SdhE is an assembly factor that helps attach the FAD cofactor to succinate dehydrogenase. The target here was the Cocleimonas protein, possibly a single domain of it. Its site was a largely helical surface where hydrophobic side chains lay beside charged ones.

Target sequence: MKDTPEYSKLRWHCRRGVKELDVVFCEFLENHYPTADEETQQGFKELLDIEDPILLSLLMNYHTTDNELHNRIMVKLRDLF

Starting nanobody: QVQLQESGGGLVQAGGSLTLSCAVSGLTDDIYTMGWFRQAPGKEREFVAAISLLFDPTYYTDSVKGRFTISRDNAKNTVFLQMNSLKPEDTAVYYCAASKVLKIKKLANPANAKYWGQGTQVTVSS

Binding was never measured, and every structure and outcome below came from a computational model. Residues are numbered sequentially along each chain, without an antibody numbering scheme.

In the starting nanobody, Tyr32 of CDR1 rested on target Val23. In CDR2, Leu54 met target Lys19, Glu20 and Val23, Phe55 lay against target Glu20, Val24, Leu59, Met60 and Phe81, and Pro57 touched that same Phe81. In CDR3, Leu102 covered target Val23 and Glu27, while Lys103 formed a salt bridge with target Asp79. Each variant was built from the best design so far, called the template.

## Variant 1

With p.Tyr32Phe, p.Leu54Tyr and p.Ala113Val, the predicted grip on the target loosened greatly. No reliable pose emerged. Two neighbors of target Val23 had changed together, one losing a hydroxyl and the other gaining a ring, so neither could be singled out. Binder Ala113 had made no steady contact.

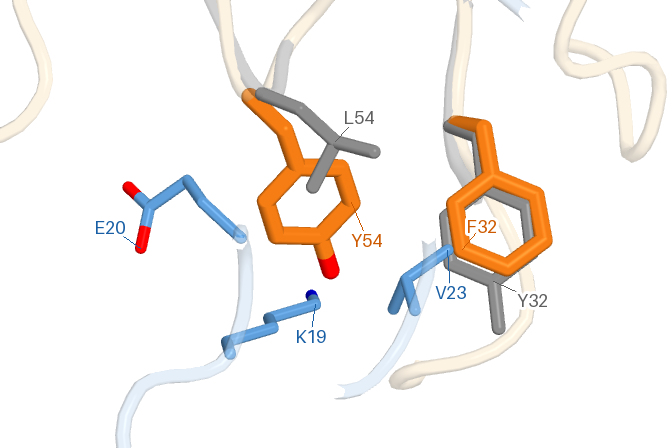
Changes p.Leu54Tyr and p.Tyr32Phe on the template pose near target Lys19, Glu20 and Val23, with old side chains gray, new ones orange and target residues blue. Here and below, any dashes link polar atoms that lie close in one sampled model; the discussion ignores those that don't recur across predictions.

## Variant 2

Relative to the template, the variant with p.Tyr32Phe, p.Phe55Ile and p.Ile104Glu was predicted to bind far worse. The model could not place the binder confidently. A branched isoleucine may have covered less of the hydrophobic patch than the flat ring of Phe55, and glutamate brought a charge where Ile104 had grazed target Phe81.

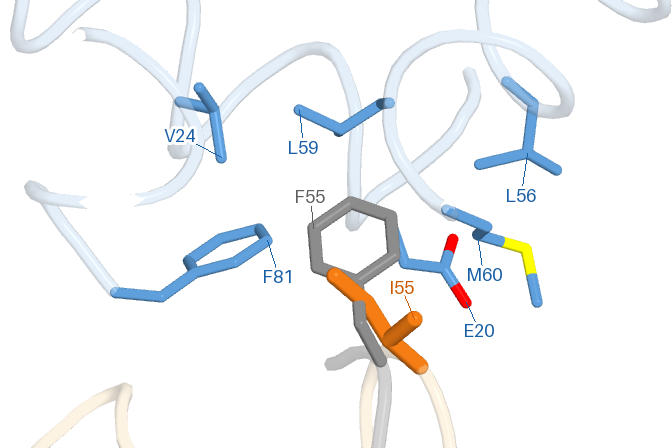
Change p.Phe55Ile near target Val24, Met60 and Phe81.

## Variant 3

The complex carrying p.Met34Val, p.Leu54Ile and p.Pro57Arg was predicted to hold about as tightly as the template's. Binder Ile54 kept target Lys19 and Glu20 but lost Val23, which binder Phe55 picked up while releasing Leu59. Binder Arg57 still lay against target Phe81, and position 34 stayed out of contact. The changes were not retained.

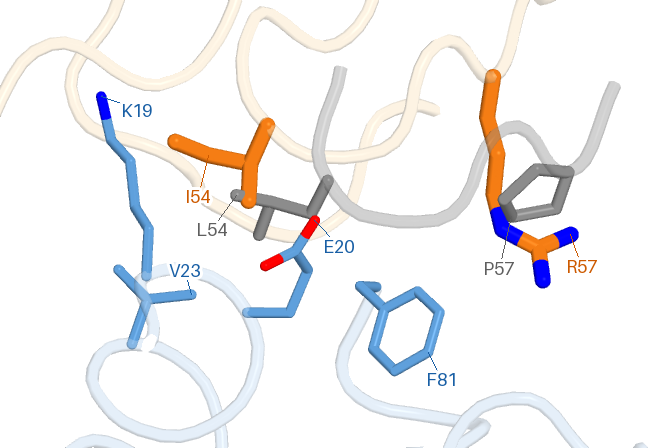
Changes p.Leu54Ile and p.Pro57Arg near target Lys19, Glu20, Val23 and Phe81.

## Variant 4

The binder with p.Thr28Ser, p.Phe55Ile and p.Leu102Phe was predicted to fall far short of the template. Its pose was uncertain. Binder Thr28 had only brushed target Lys19, so likelier causes were the ring lost at 55 or the bulk added at 102, beside target Val23 and Glu27.

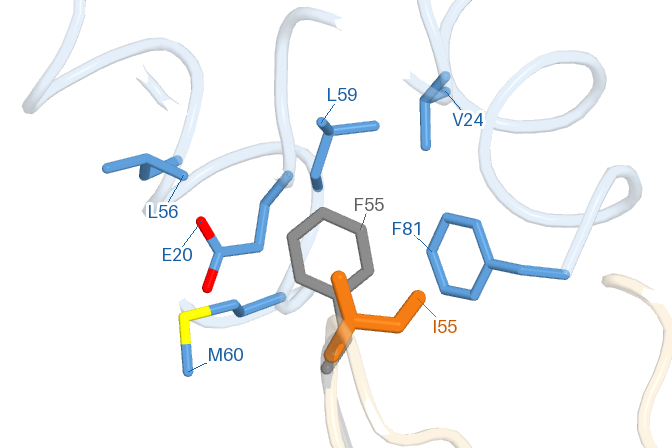
Change p.Phe55Ile on the template pose near target Val24, Met60 and Phe81.

## Variant 5

With p.Thr33Val, p.Asp56Pro and p.Ile104Val, the modelled grip tightened. Binder Asp56 had lacked a steady partner, whereas proline nestled against target Met60. Trading a charge for a rigid, nonpolar ring plausibly suited that hydrophobic spot, though the change was not tested alone.

Binder Val33 stayed out of contact and Val104 still grazed target Phe81. Binder Leu54 lost target Glu20, and Phe55 lost target Leu59. This variant became the template.

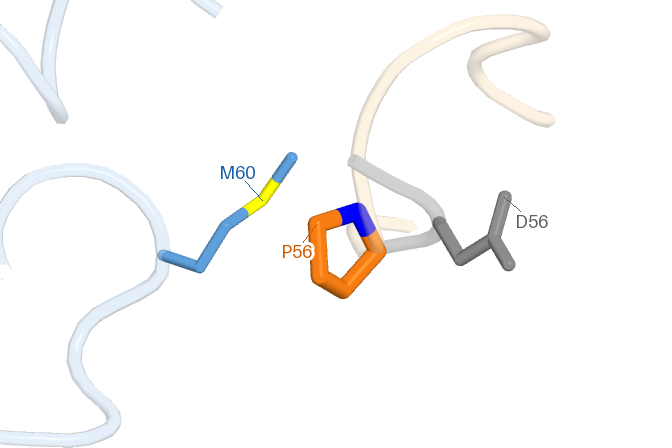
Change p.Asp56Pro beside target Met60.

## Variant 6

Relative to the template, the variant with p.Leu54Tyr, p.Lys106Ala and p.Lys114Asp was predicted to bind better. Binder Leu54 had touched target Lys19 and Val23. Tyrosine lay along Lys19 and Glu20 instead, and binder Phe55 took up Val23. A ring with a polar tip may suit these long, charged side chains, although the same change had not rescued variant 1. Positions 106 and 114 made no steady contact, but their altered charge could have contributed.

All three changes were carried forward. In this template, binder Asp29 and Val104 made backbone hydrogen bonds with target Lys19 and Phe81, respectively.

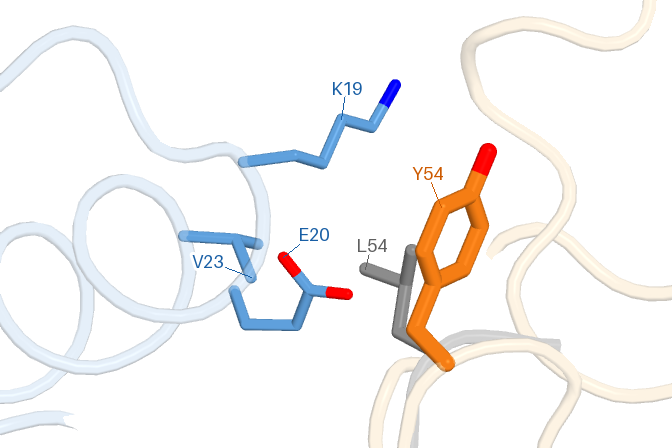
Change p.Leu54Tyr near target Lys19, Glu20 and Val23.

## Variant 7

The complex carrying p.Tyr32Arg, p.Tyr54Arg and p.Phe55Gly was predicted to be far weaker than the template's. No dependable pose was found. Glycine left no side chain to cover target Val24, Met60 and Phe81, and both arginines replaced rings that had leaned on the positively charged target Lys19.

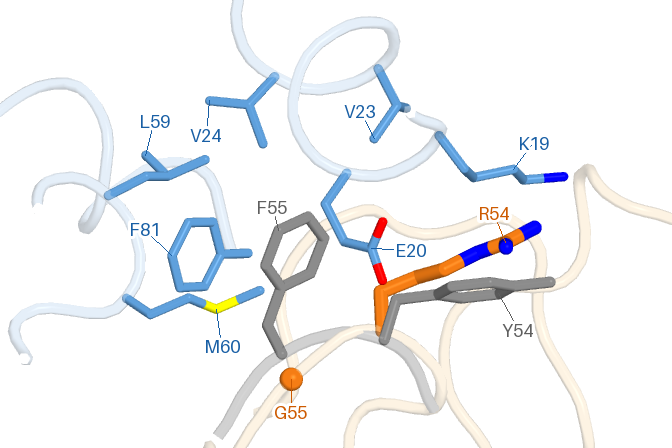
Changes p.Phe55Gly and p.Tyr54Arg on the template pose near target Lys19, Val24 and Phe81.

## Variant 8

The binder with p.Asp29Glu, p.Tyr54Asp and p.Val104Phe greatly underperformed the template in the model. Its placement was unresolved. Aspartate at 54 offered little packing surface and might have been repelled by target Glu20, while phenylalanine at 104 may have crowded the backbone bond to target Phe81.

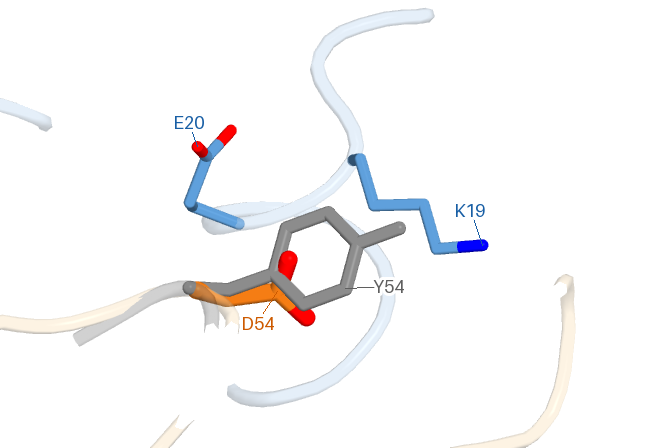
Change p.Tyr54Asp on the template pose near target Lys19 and Glu20.

## Variant 9

With p.Asp29Ala, p.Tyr54Ile and p.Phe55Tyr, the predicted grip loosened sharply. The binder found no convincing position. Two of the changes altered neighbors of target Lys19. The third added only a hydroxyl at 55, but burying a polar group among hydrophobic residues can be costly.

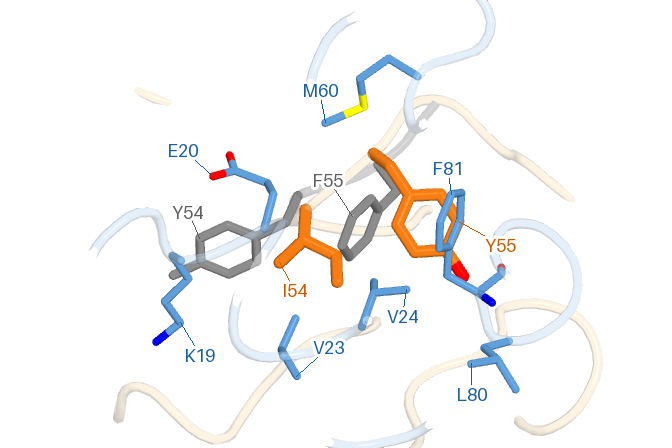
Changes p.Phe55Tyr and p.Tyr54Ile on the template pose near target Lys19, Glu20, Met60 and Phe81.

## Variant 10

Relative to the template, the variant with p.Asp29Leu, p.Leu102Val and p.Val104Ile was expected to bind much worse. The pose became unreliable even with CDR2 intact. Binder Leu102 had spanned target Val23, Glu27, Leu80 and Phe81, perhaps too far for valine to reach. Both residues making the backbone bonds noted above had also changed.

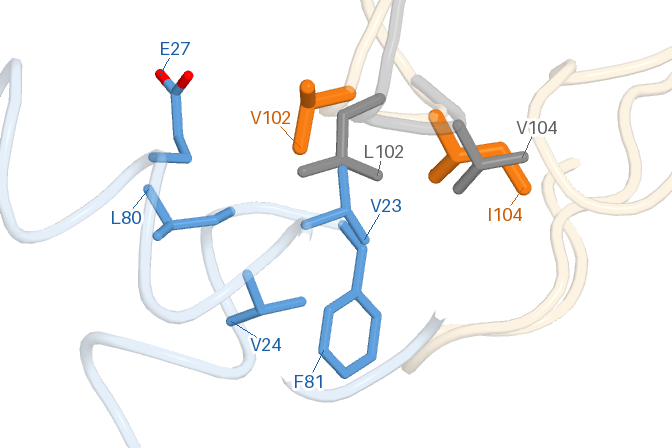
Changes p.Leu102Val and p.Val104Ile on the template pose near target Val23, Glu27, Leu80 and Phe81.

## Variant 11

The complex carrying p.Asp29Ser, p.Tyr54Arg and p.Phe55Leu was expected to hold far less tightly than the template's. No arrangement was well supported. Leucine kept position 55 hydrophobic but lacked the aromatic face, and the other changes made the surroundings of target Lys19 more positive.

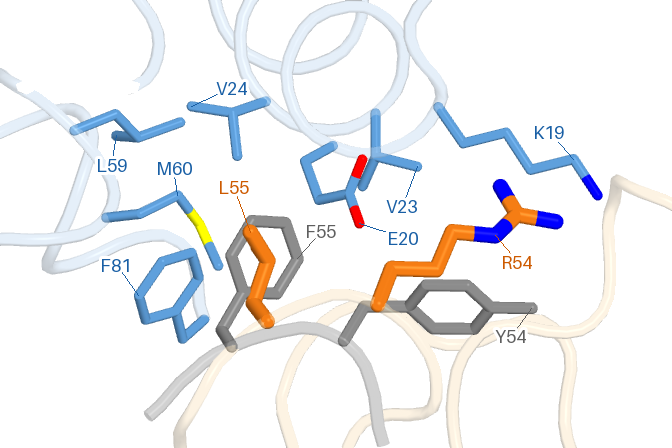
Changes p.Phe55Leu and p.Tyr54Arg near target Lys19, Glu20, Val24 and Phe81.

## Variant 12

The binder with p.Tyr32Ala, p.Tyr54Met and p.Phe55Tyr trailed the template badly in the prediction. It had no trustworthy pose. Alanine probably could not reach target Lys19 and Val23 as Tyr32 had, and a second ring beside Lys19 had given way to flexible methionine. The hydroxyl at 55 was again a suspect.

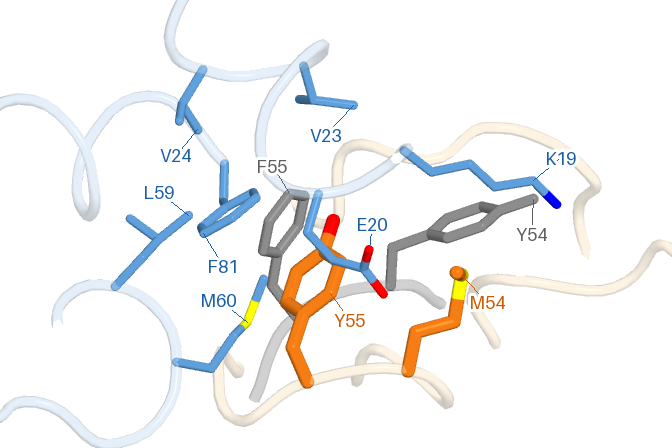
Changes p.Phe55Tyr and p.Tyr54Met near target Lys19, Glu20, Met60 and Phe81.

## Variant 13

With p.Tyr54Ile, p.Lys103Ser and p.Val104Ile, the computed grip loosened greatly. Binder Ile54 still met target Lys19 and Glu20, though Phe55 lost target Val23.

The larger losses lay in CDR3. Binder Lys103 had given target Asp79 a salt bridge and a hydrogen bond to its backbone, while lying along Leu80 and Phe81. Short, uncharged serine merely grazed the latter two, and Ile104 lacked the backbone bond to target Phe81. These losses plausibly explained much of the decline.

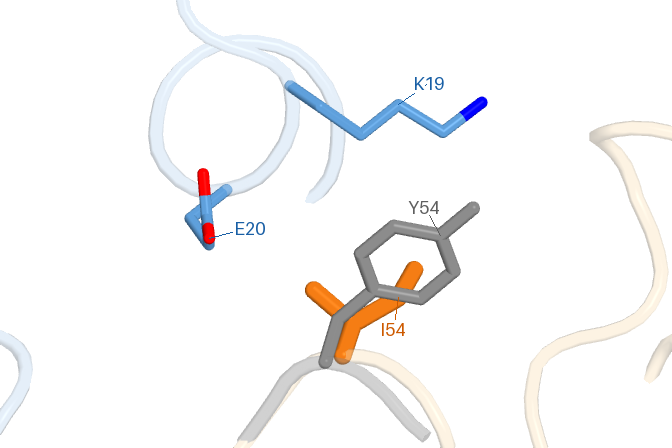
Change p.Tyr54Ile near target Lys19 and Glu20.

## Variant 14

Relative to the template, the variant with p.Tyr54Leu, p.Pro56Ser and p.Val104Ile was predicted to bind far worse. Binder Leu54 exchanged target Glu20 for Val23, which binder Phe55 lost. Serine gave up proline's contact with target Met60. Binder Ile104 again lacked the backbone bond to target Phe81, and Pro57 and Lys103 also slipped off that residue, suggesting a loosening across both loops.

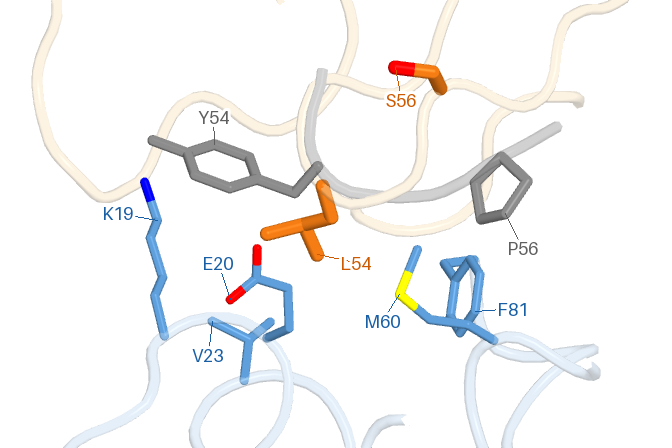
Changes p.Tyr54Leu and p.Pro56Ser near target Lys19, Glu20, Val23 and Met60.

## Variant 15

The complex carrying p.Tyr54Val, p.Phe55Tyr and p.Pro57Met was predicted to be much weaker than the template's. Its geometry was uncertain. Binder Pro57, beside target Phe81, had been replaceable in variant 3, so suspicion fell more on the shortened side chain at 54 and the hydroxyl at 55.

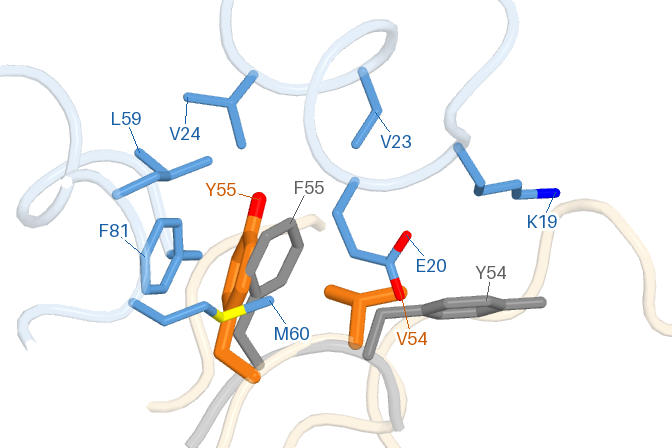
Changes p.Phe55Tyr and p.Tyr54Val on the template pose near target Lys19, Glu20, Met60 and Phe81.

## Variant 16

The binder with p.Tyr54Leu, p.Pro56Asp and p.Ala113Val was predicted to lag far behind the template. Binder Leu54 touched target Lys19, Glu20 and Val23, Phe55 traded target Val23 for Leu59, and position 113 stayed out of contact. Binder Asp56 lost target Met60, while Lys103 lost target Phe81 and its bond to the Asp79 backbone. Two starting residues had returned, and the result supported the value of Tyr54 and Pro56 without separating them.

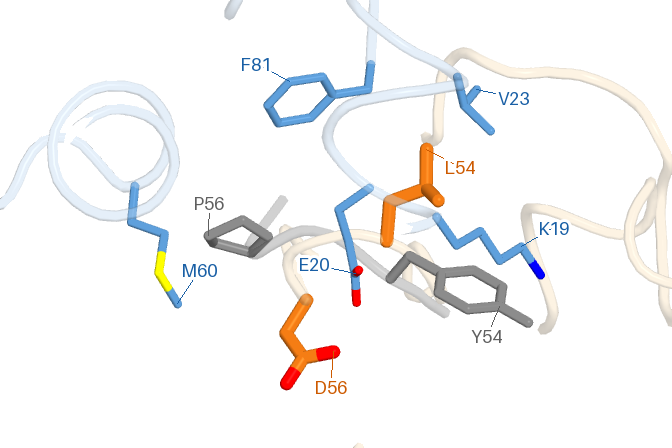
Changes p.Tyr54Leu and p.Pro56Asp near target Lys19, Glu20, Val23 and Met60.

## Variant 17

With p.Phe55Trp, p.Pro57Leu and p.Leu102Asp, the modelled grip loosened drastically. The model settled on no clear pose. Tryptophan may have been too large for the space at 55, leucine removed a backbone constraint beside target Phe81, and aspartate replaced a hydrophobic contact with a negative charge near target Glu27.

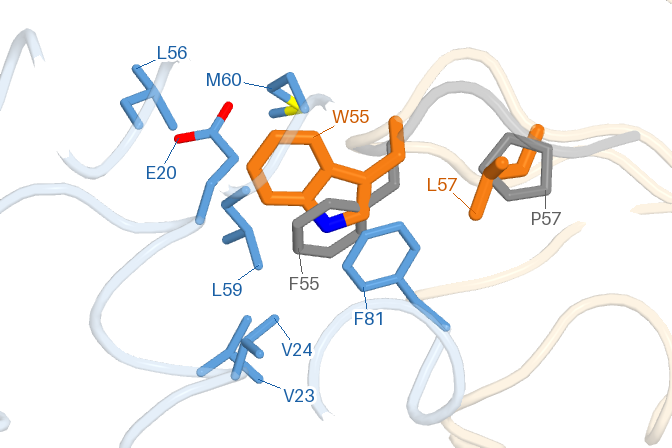
Changes p.Phe55Trp and p.Pro57Leu on the template pose near target Val24, Met60 and Phe81.

## Variant 18

Relative to the template, the variant with p.Phe55Ile, p.Pro56Phe and p.Val104Ser was expected to bind much worse. The binder could not be placed reliably. A ring one position along, where proline had met target Met60, did not appear to compensate for losing Phe55. Serine might also have unsettled the backbone bond to target Phe81.

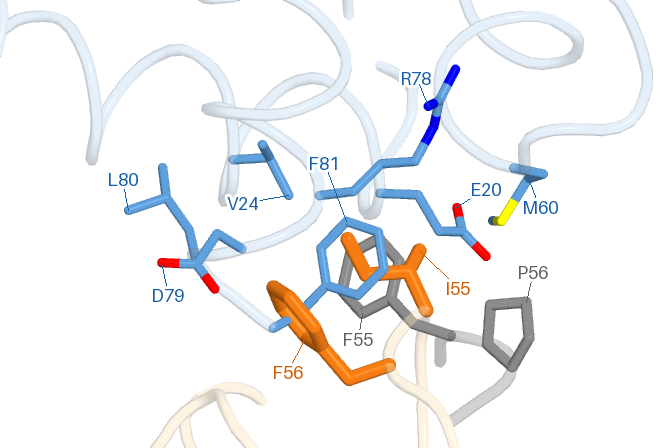
Changes p.Phe55Ile and p.Pro56Phe on the template pose near target Val24, Met60 and Phe81.

## Variant 19

The complex carrying p.Tyr54Phe, p.Phe55Tyr and p.Leu102Gly was computed to hold far less tightly than the template's. Its pose was doubtful. The first two changes moved a hydroxyl from the charged edge of the site toward its hydrophobic center, while glycine removed the side chain spanning target Val23, Glu27, Leu80 and Phe81.

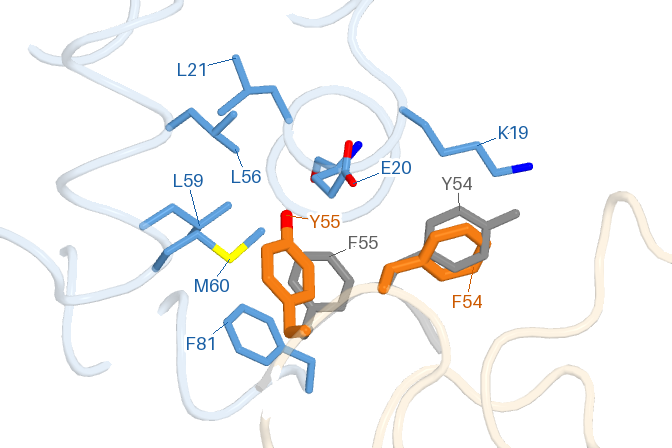
Changes p.Phe55Tyr and p.Tyr54Phe on the template pose near target Lys19, Glu20, Met60 and Phe81.

## What the predictions favored

Variant 6 was the best design, with a confidently modelled interface and far better predicted binding than the start. It carried p.Thr33Val, p.Leu54Tyr, p.Asp56Pro, p.Ile104Val, p.Lys106Ala and p.Lys114Asp.

Final nanobody: QVQLQESGGGLVQAGGSLTLSCAVSGLTDDIYVMGWFRQAPGKEREFVAAISLYFPPTYYTDSVKGRFTISRDNAKNTVFLQMNSLKPEDTAVYYCAASKVLKVKALANPANADYWGQGTQVTVSS

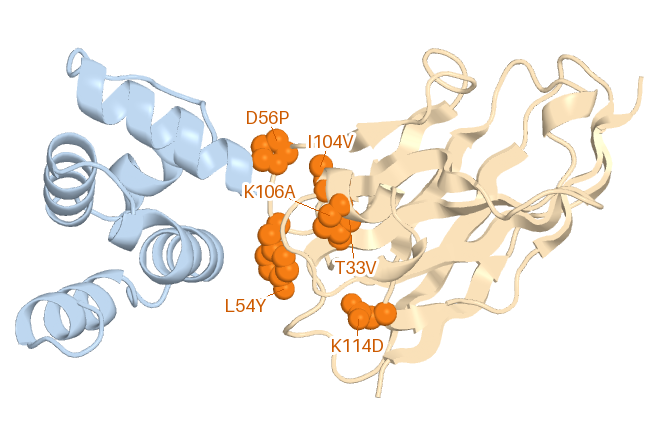
The final complex, with the target pale blue, the binder pale orange and side chains differing from the start as orange spheres.

Because changes always came in groups, each preference was an inference. The predictions favored binder Phe55 against target Glu20, Val23, Val24, Met60 and Phe81. Every variant that replaced it, whether with a smaller, larger or more polar residue, lost its reliable pose. Beside it, they favored compact, nonpolar Pro56 on target Met60, while position 57 appeared more tolerant. Along target Lys19, they favored the rings of binder Tyr32 and Tyr54, with Asp29 making a backbone bond.

In CDR3, the model preferred hydrophobic Leu102 across target Val23, Glu27, Leu80 and Phe81, long and positive Lys103 reaching target Asp79, and small Val104 with its backbone bonded to target Phe81. The predictions argued against replacing Phe55, shortening side chains 102 or 103, enlarging 104, placing a charge at 54, or putting polar residues against the hydrophobic center of the site.